Student: The site on this RNA-binding protein from Caballeronia choica mixes acidic and basic side chains with nonpolar patches and loop backbone. How can an antibody Fv cover the greasy parts while giving the polar groups suitable partners?

The target is: MADLWMGNVEPGTTDEEIKEFLIKYGFPPFDAIEHIEGDGSRPAVLLTFAGVGPEALRHLQPRVHDMFWKNHKINVQVMKDRSE

The starting Fv is: VH: QVQLQESGPGLVKPSQTLSLTCSFSGFSSSSIYSALGWIRQPSGKGLEWLAHIFWDDDKRYNPSLKSRLTISKDTSKNQVSLKITSVTAADTAVYFCARIALYYYKIDDWGQGTLVTVSS VL: DIQMTQSTSSLSASVGDRVTITCRASQDIGLFISWYQQKPGKAVKLLIYYINKLHSGVPSRFSGSGSGTDYTLTISSLQQEDFATYFCLQSLNFQLTFGQGTKLEIK

Structure prediction before any mutation:
């Protein structure tokens, strides 16, 4: 199980758009998504992946981190491992 | 139940365009989980990836061959096609159609291959 | 460009032997390696992905290991049907690169 933070996502981006984007760049489908709106100008999502560990996400993260997507440069971070 | 079948010209003259078609079944070319691609193998040599195409029509090409390659798909016919321009003897190979699982980026399914010979 | 090197082009072994085939990447490819089996007249077959995960229907005598730049496919007890050519593949970037292949021949 591992978590991925994806920040600076265009406001109004749907869960399905996020899923399709990540799958295209080689991520497995996420199992849960939590929206983190903050002040609403730079929303983020926290994504949970049940079938992979943080090491898999660390190899995938550079494929999308700092990518320009939907008019924003997205910030993608692998969260700390809960199990190894 | 996934099936991939290549069709090609067999023999092509130098400087001509090589056209290949793959007919497939058992999955949709609109699937967000897969890409369709082409791999070749010259006689007695290794495997060389050429190109693949995504559900949204985005494409990736082998950079050493990119100027000569065009990949396309026809969703209504369940077909994916490859064109290679300005062929030489170096393009003589067995050409494989393949289904690439985007999840882990592995090649789940391969066609049997079709031989194309470039000869005068 | 990421290069994949299988330094052994052919390997002779007997049924029952433990066989090890190696592959080296020109840079750290992490988990993004898979292994394929090719026999004449047969479709190419995926064996192992993500270093050590068996593809569906692949016998448990096949295993994978490695990290960073050095990766290994192991056949724990060679069977008659295992004589074939084996390829590694890196898939870290959208440029897929195969090793040159290792032909496993009967001794």
């Amino acid at each position: 199980m591992a978590d991925l933070w994806m920040g600076n996502v265009e406001p109004g981006t749907t869960d399905e758009e996020i899923k399709e984007f990540l799958i295209k760049y080689g991520f497995p489908p996420f199992d849960a998504i939590e929206h983190i709106e903050g002040d609403g100008s730079r929303p983020a999502v926290l994504l949970t992946f049940a079938g992979v560990g943080p090491e898999a996400l660390r190899h995938l993260q550079p494929r999308v981190h700092d990518m320009f997507w939907k008019n924003h440069k997205i910030n993608v971070q692998v969260m700390k491992d809960r199990s190894e | 139940q996934v099936q991939l079948q290549e069709s090609g010209p067999g023999l092509v003259k130098p400087s001509q365009t090589l056209s290949l078609t793959c007919s497939f079944s058992g999955f949709s070319s609109s699937s967000i989980y897969s890409a369709l691609g082409w791999i070749r193998q010259p006689s007695g040599k290794g495997l060389e990836w050429l190109a693949h195409i995504f559900w949204d029509d985005d494409k990736r090409y082998n950079p050493s061959l990119k100027s000569r390659l065009t990949i396309s798909k026809d969703t209504s016919k369940n077909q994916v096609s490859l064109k290679i321009t300005s062929v030489t003897a170096a393009d003589t190979a067995v050409y494989f159609c393949a289904r690439i699982a985007l999840y882990y980026y592995k090649i789940d399914d391969w066609g049997q291959g079709t031989l194309v010979t470039v000869s005068s | 460009d990421i290069q994949m090197t299988q330094s052994t082009s052919s390997l002779s072994a007997s049924v029952g032997d433990r066989v090890t085939i190696t592959c080296r990447a020109s840079q750290d490819i992490g988990l993004f390696i898979s292994w394929y089996q090719q026999k004449p007249g047969k479709a190419v077959k995926l064996l192992i992905y993500y270093i050590n995960k068996l593809h569906s229907g692949v016998p448990s005598r096949f295993s994978g290991s490695g990290s960073g730049t050095d990766y290994t496919l192991t056949i724990s007890s060679l069977q008659q049907e295992d004589f074939a050519t084996y390829f590694c593949l890196q898939s870290l970037n959208f440029q897929l690169t195969f090793g040159q292949g290792t032909k496993l021949e009967i001794k």

Tutor: We can take it edit by edit. All structures and binding changes here are computed, and no measurement confirms them. Numbering runs sequentially along each chain, not by an antibody scheme. Binder residues are marked heavy or light, and the others belong to the target. Each candidate is compared with the parent sequence, the best design so far.

Student: What happens with heavy L102V and light F32K?

Tutor: The pair is predicted to weaken binding greatly and is dropped. In the parent sequence, light F32 in CDR-L1 rests against H59 and L60, while heavy L102 in CDR-H3 only grazes the target. Putting a charge against nonpolar L60 may be costly, but the candidate has no reliable pose, and neither edit is isolated.

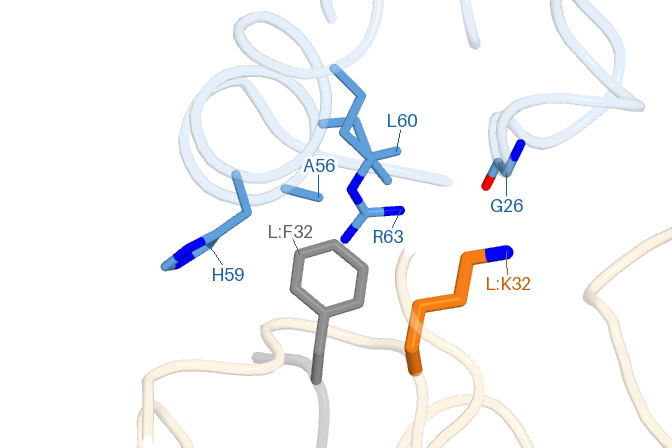
Light F32K near target H59 and L60, with the old side chain gray, the new one orange and target residues blue, as in all close-ups. Throughout, dashed lines are the polar contacts of just the one model drawn; only those that persist from model to model count as bonds in the text.

Student: And heavy Y33E with heavy Y103D?

Tutor: These are predicted to impair binding, so both tyrosines stay. Heavy Y33 in CDR-H1 covers I23, and heavy Y103 in CDR-H3 lies against P28 and P29. Carboxylates probably suit those nonpolar surfaces poorly, though the new arrangement is uncertain.

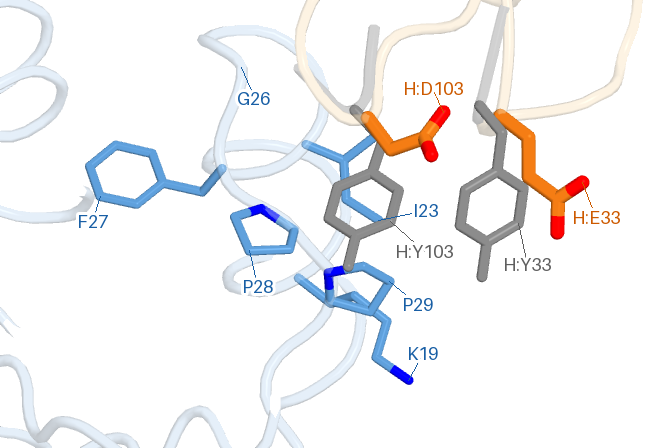
Heavy Y33E and Y103D near target I23, P28 and P29.

Student: What about heavy Y103S alone?

Tutor: Binding is predicted to stay about the same, and the parent sequence stands. Serine gives up the ring's packing against the prolines, but heavy Y104 now meets P28 and heavy Y105 meets G26. These neighbours may make up the loss.

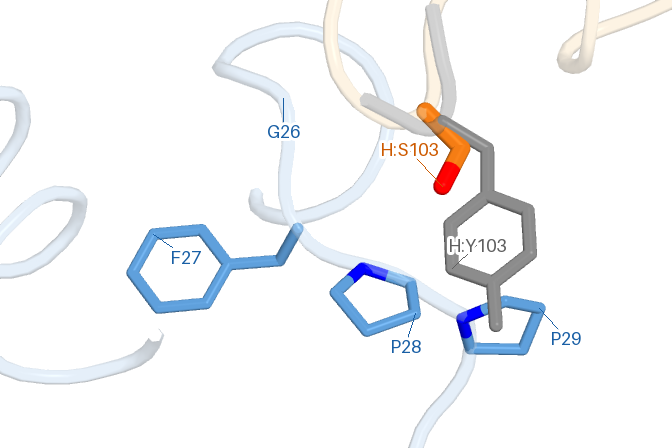
Heavy Y103S beside the target loop from G26 to P29.

Student: How do heavy I32P and heavy D58L fare?

Tutor: They are predicted to weaken binding and are set aside. Heavy I32 in CDR-H1 normally touches E20, and heavy D58 in CDR-H2 forms a salt bridge with K24. Leucine cannot pair with that charge, and proline may distort its loop, but there is no dependable pose to check either idea.

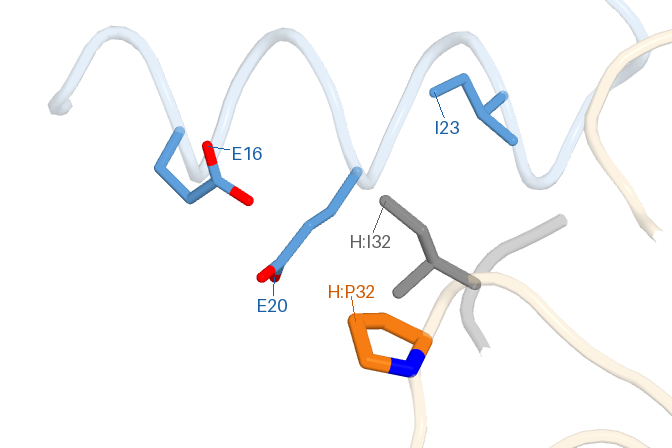
Heavy I32P near target E16, E20 and I23.

Student: What do heavy Y105E and light I51A do?

Tutor: Together they are predicted to improve binding, and both enter the parent sequence. Heavy Y105 only skims K24, G26 and R63, whereas glutamate forms a salt bridge with R63. Light F94 also gains contact with R63, while light L31 leaves A56. Light position 51 in CDR-L2 has no steady contact either way, so the charge pair is the likelier cause, although it is not tested alone.

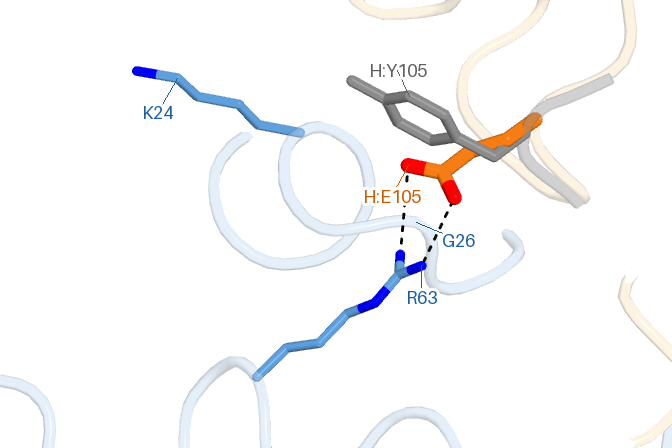
Heavy Y105E with target K24, G26 and R63.

Student: Suppose we combine light G30S and light F32L?

Tutor: That is predicted to impair binding, and neither is kept. Serine sits more closely against H59 than glycine does, but leucine loses the ring's hold on H59 and L60. The backbones of light S91 and L92 also lose their hydrogen bonds to R63, suggesting that changes in CDR-L1 affect how CDR-L3 is seated.

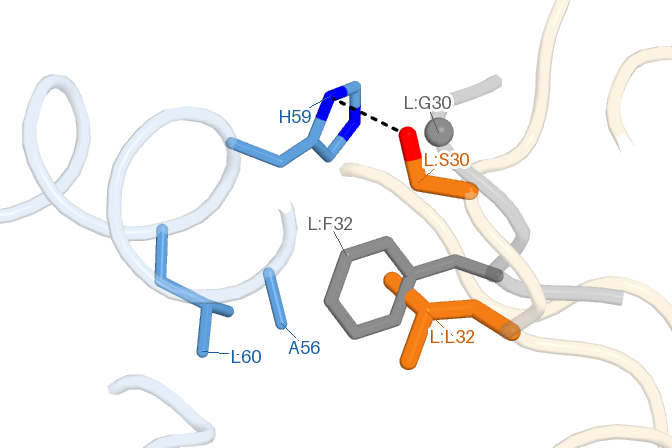
Light G30S and F32L near target A56, H59 and L60.

Student: And heavy I32L with heavy L102Y?

Tutor: This candidate is predicted to weaken binding sharply and is discarded. In the parent sequence, heavy I32 touches E20 and heavy L102 now leans on I23. Tyrosine may be too bulky there, or the altered branching at heavy position 32 may fit badly. With no trustworthy pose, the cause stays open.

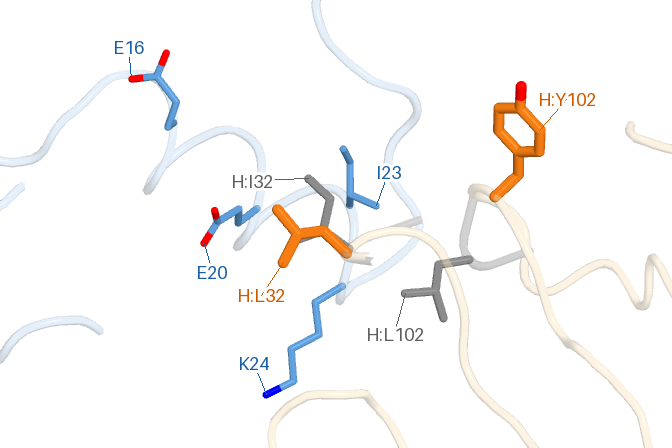
Heavy I32L and L102Y near target E20, I23 and K24.

Student: What does light G30I do by itself?

Tutor: It is predicted to impair binding severely, so glycine stays. Where glycine merely brushes H59, isoleucine contacts E55, A56 and H59. However, light F32 loses H59, light Y50 shifts from A56 to V52, and light S91 loses its backbone bond to R63. The added bulk seems to displace interactions worth more than those it creates.

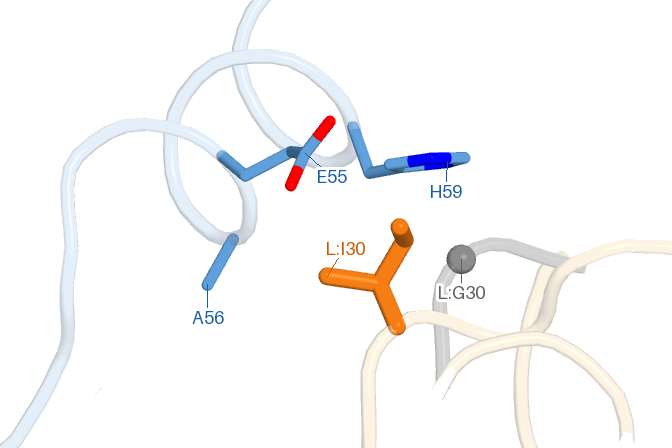
Light G30I with target E55, A56 and H59.

Student: How about heavy R60E with light G30S?

Tutor: The combination is predicted to weaken binding and is not retained. Heavy R60 in CDR-H2 lightly touches K24 and Y25, while glutamate makes no lasting contact. Serine again presses on H59, and heavy I32 gains I23. Either edit could be responsible, though the result fits a preference for glycine at light position 30.

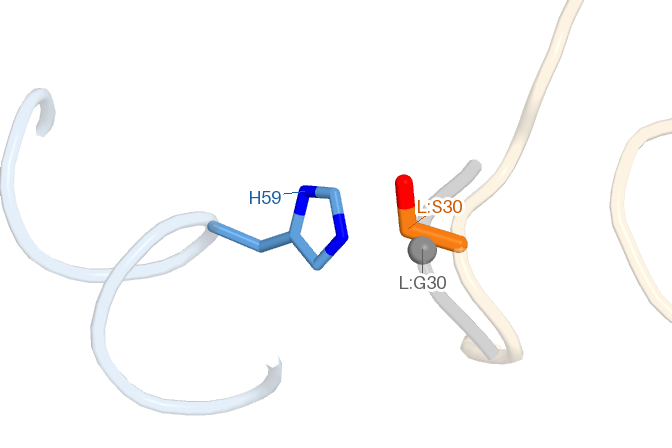
Light G30S beside target H59.

Student: What follows from light K53R and light L92D?

Tutor: They are predicted to strengthen binding, and both are carried forward. In CDR-L2, arginine hydrogen-bonds to the backbone of G51, which lysine hardly reaches. In CDR-L3, aspartate keeps leucine's contact with H59 and backbone bond to R63, and adds a hydrogen bond to H59. Light Y50 gains V52 as heavy W55 loses E20. Either new hydrogen bond could contribute.

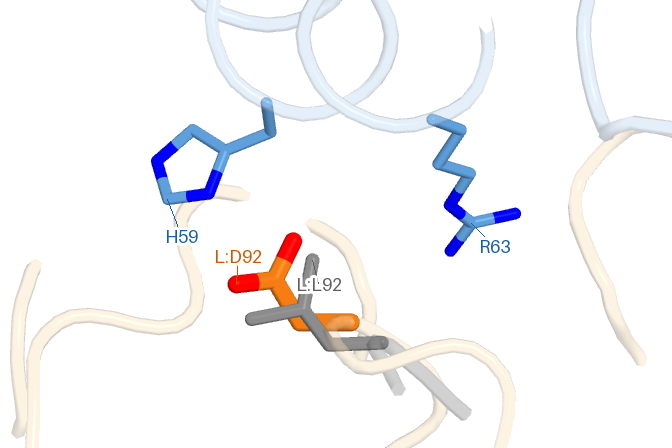
Light L92D with target H59 and R63.

Student: What does heavy Y103S do in this parent sequence?

Tutor: Here it is predicted to improve binding and is adopted. The ring's packing against P28 and P29 gives way to a hydrogen bond with the backbone of F27. Heavy Y104 settles on P28 and bonds backbone to backbone with G26, and heavy W55 regains E20. The same edit was neutral earlier, so the intervening edits may position CDR-H3 to benefit from a smaller residue.

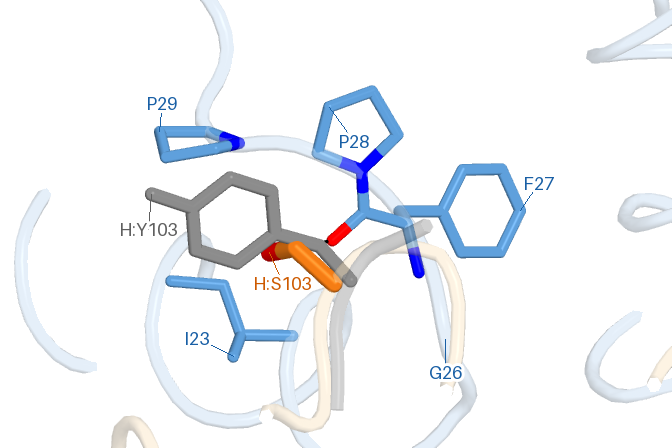
Heavy Y103S near target G26, F27, P28 and P29.

Student: And light D92E?

Tutor: It is predicted to weaken binding greatly, so aspartate remains. Glutamate only grazes H59 and R63, losing the hydrogen bonds to both. Heavy Y104 loses its bond to G26, and light D28 moves away from H59 and E55. Since the charge is unchanged, the extra methylene probably spoils the geometry.

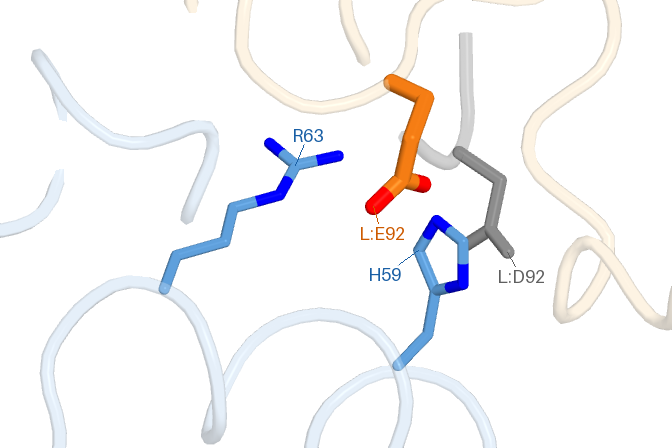
Light D92E with target H59 and R63.

Student: What of heavy Y33W plus light G30H?

Tutor: Those edits are predicted to impair binding severely and are rejected. Heavy Y33 rests on I23 in the parent sequence, and light G30 sits at the edge of E55 and H59. Both replacements are larger, so crowding is plausible, but the candidate cannot be placed with confidence.

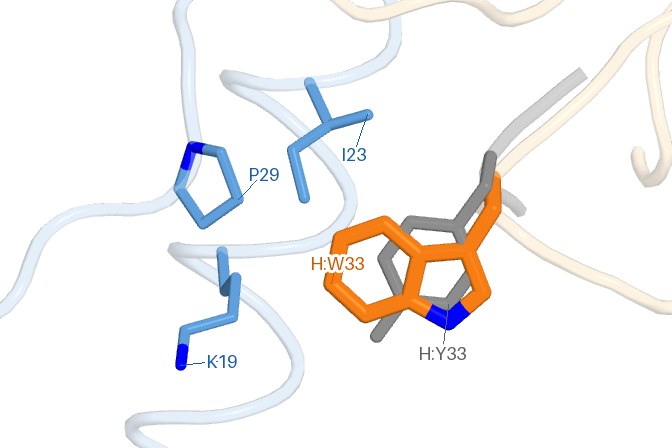
Heavy Y33W near target K19, I23 and P29.

Student: How does heavy D58E compare?

Tutor: It is predicted to weaken binding by a large margin, and aspartate is retained. Both acids lie against K24 and form a salt bridge with it, so the contacts do not explain the difference.

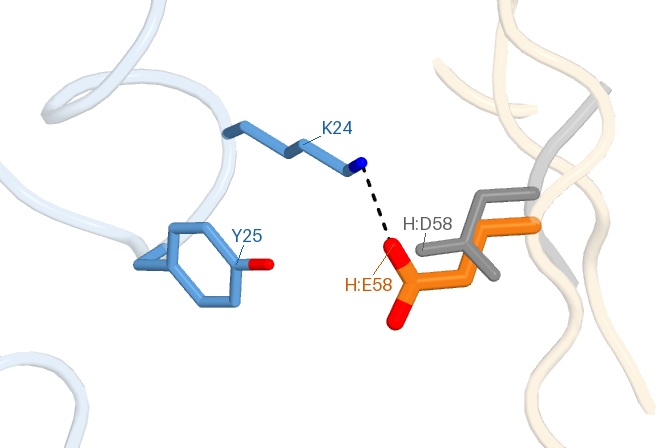
Heavy D58E with target K24 and Y25.

Student: And heavy R60I together with heavy E105Q?

Tutor: This pair is predicted to impair binding greatly, leaving the parent sequence unchanged. Glutamine still hydrogen-bonds to R63 but cannot form the salt bridge, and isoleucine loses arginine's faint touch on Y25. That fits a need for negative charge beside R63, although heavy R60I may share the blame.

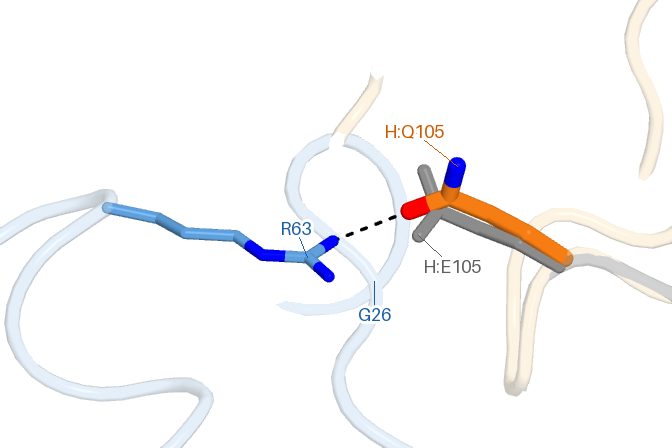
Heavy E105Q with target G26 and R63.

Student: What about light S91D and light N93G?

Tutor: They are predicted to weaken binding and are left out. Light position 91 keeps its backbone bond to R63, and light position 93 remains marginal. Farther off, heavy E105 gains contact with G26, heavy Y104 loses its bond there, and light D28 leaves H59 and E55. The added acid forms no salt bridge with R63, and the edits may shift the wider fit.

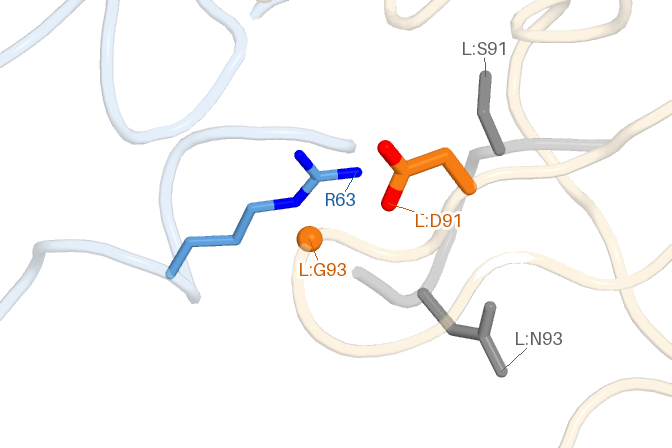
Light S91D and N93G beside target R63.

Student: What happens with heavy D58S and light D28Y?

Tutor: The candidate is predicted to impair binding sharply and is dropped. Serine cannot keep the salt bridge to K24. Tyrosine removes the negative charge of light D28 near E55, but adds bulk where that residue meets H59. Any relief from repulsion seems outweighed, though no reliable pose shows how.

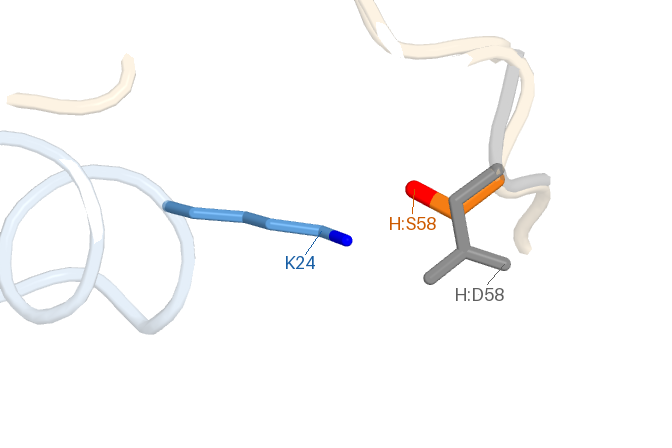
Heavy D58S near target K24, with the candidate laid onto the pose of the parent sequence.

Student: And heavy I32V with heavy F54L?

Tutor: These are predicted to strengthen binding, and both are kept. Valine still touches E20, and leucine in CDR-H2 still lies against K24. Heavy R60 gains a hydrogen bond to the backbone of K24, while heavy W55 loses E20. Smaller nonpolar side chains may let the heavy chain settle better on this helix, but neither edit can take the credit alone.

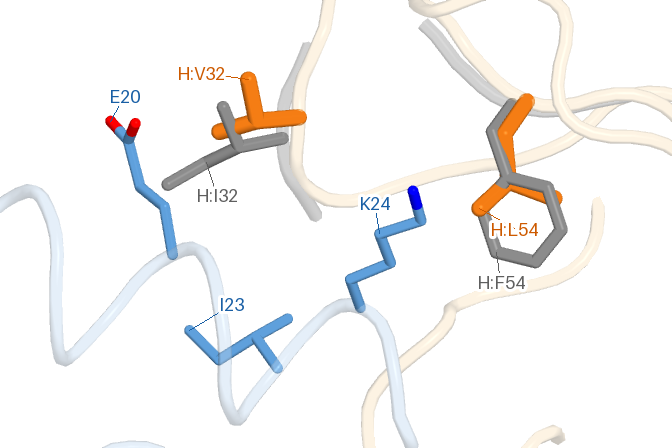
Heavy I32V and F54L with target E20, I23 and K24.

Student: Which design comes out best overall?

Tutor: It is the one carrying heavy I32V, F54L, Y103S and Y105E with light I51A, K53R and L92D. Together these are predicted to improve binding greatly over the start, and the interface is modelled with confidence.

Its sequence is: VH: QVQLQESGPGLVKPSQTLSLTCSFSGFSSSSVYSALGWIRQPSGKGLEWLAHILWDDDKRYNPSLKSRLTISKDTSKNQVSLKITSVTAADTAVYFCARIALSYEKIDDWGQGTLVTVSS VL: DIQMTQSTSSLSASVGDRVTITCRASQDIGLFISWYQQKPGKAVKLLIYYANRLHSGVPSRFSGSGSGTDYTLTISSLQQEDFATYFCLQSDNFQLTFGQGTKLEIK

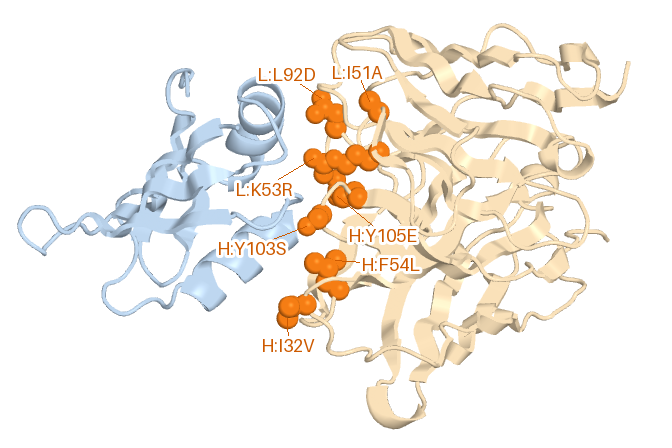
The whole final complex, with the target pale blue, the binder pale orange and side chains that differ from the start as orange spheres.

Student: So what does this target want from a binder?

Tutor: The predictions favor well-placed acids at its basic residues. Heavy D56 and D58 pair with K24, while heavy E105 pairs with R63, which also bonds to the backbones of light S91 and D92.

Around these they favor nonpolar cover: aromatic light F32 on A56, H59 and L60, light F94 on Y25 and R63, light Y50 on V52 and A56, and heavy Y33 and L102 on I23. Modestly sized heavy V32 and L54 suffice against E20 and K24. The target's backbone offers hydrogen bonds, taken up by small heavy S103 at F27, heavy Y104 at G26, heavy R60 at K24 and light R53 at G51.

The clearest things to avoid, each predicted from a single edit, are a bulky replacement for light G30 and lengthening heavy D58 or light D92 to glutamate. Paired edits also argue, less directly, against removing the ring of light F32, putting a charge at heavy Y33, resizing heavy L102, or neutralizing heavy D58 or E105. At this site, the predictions favor matching charge with side chains of the length that fits.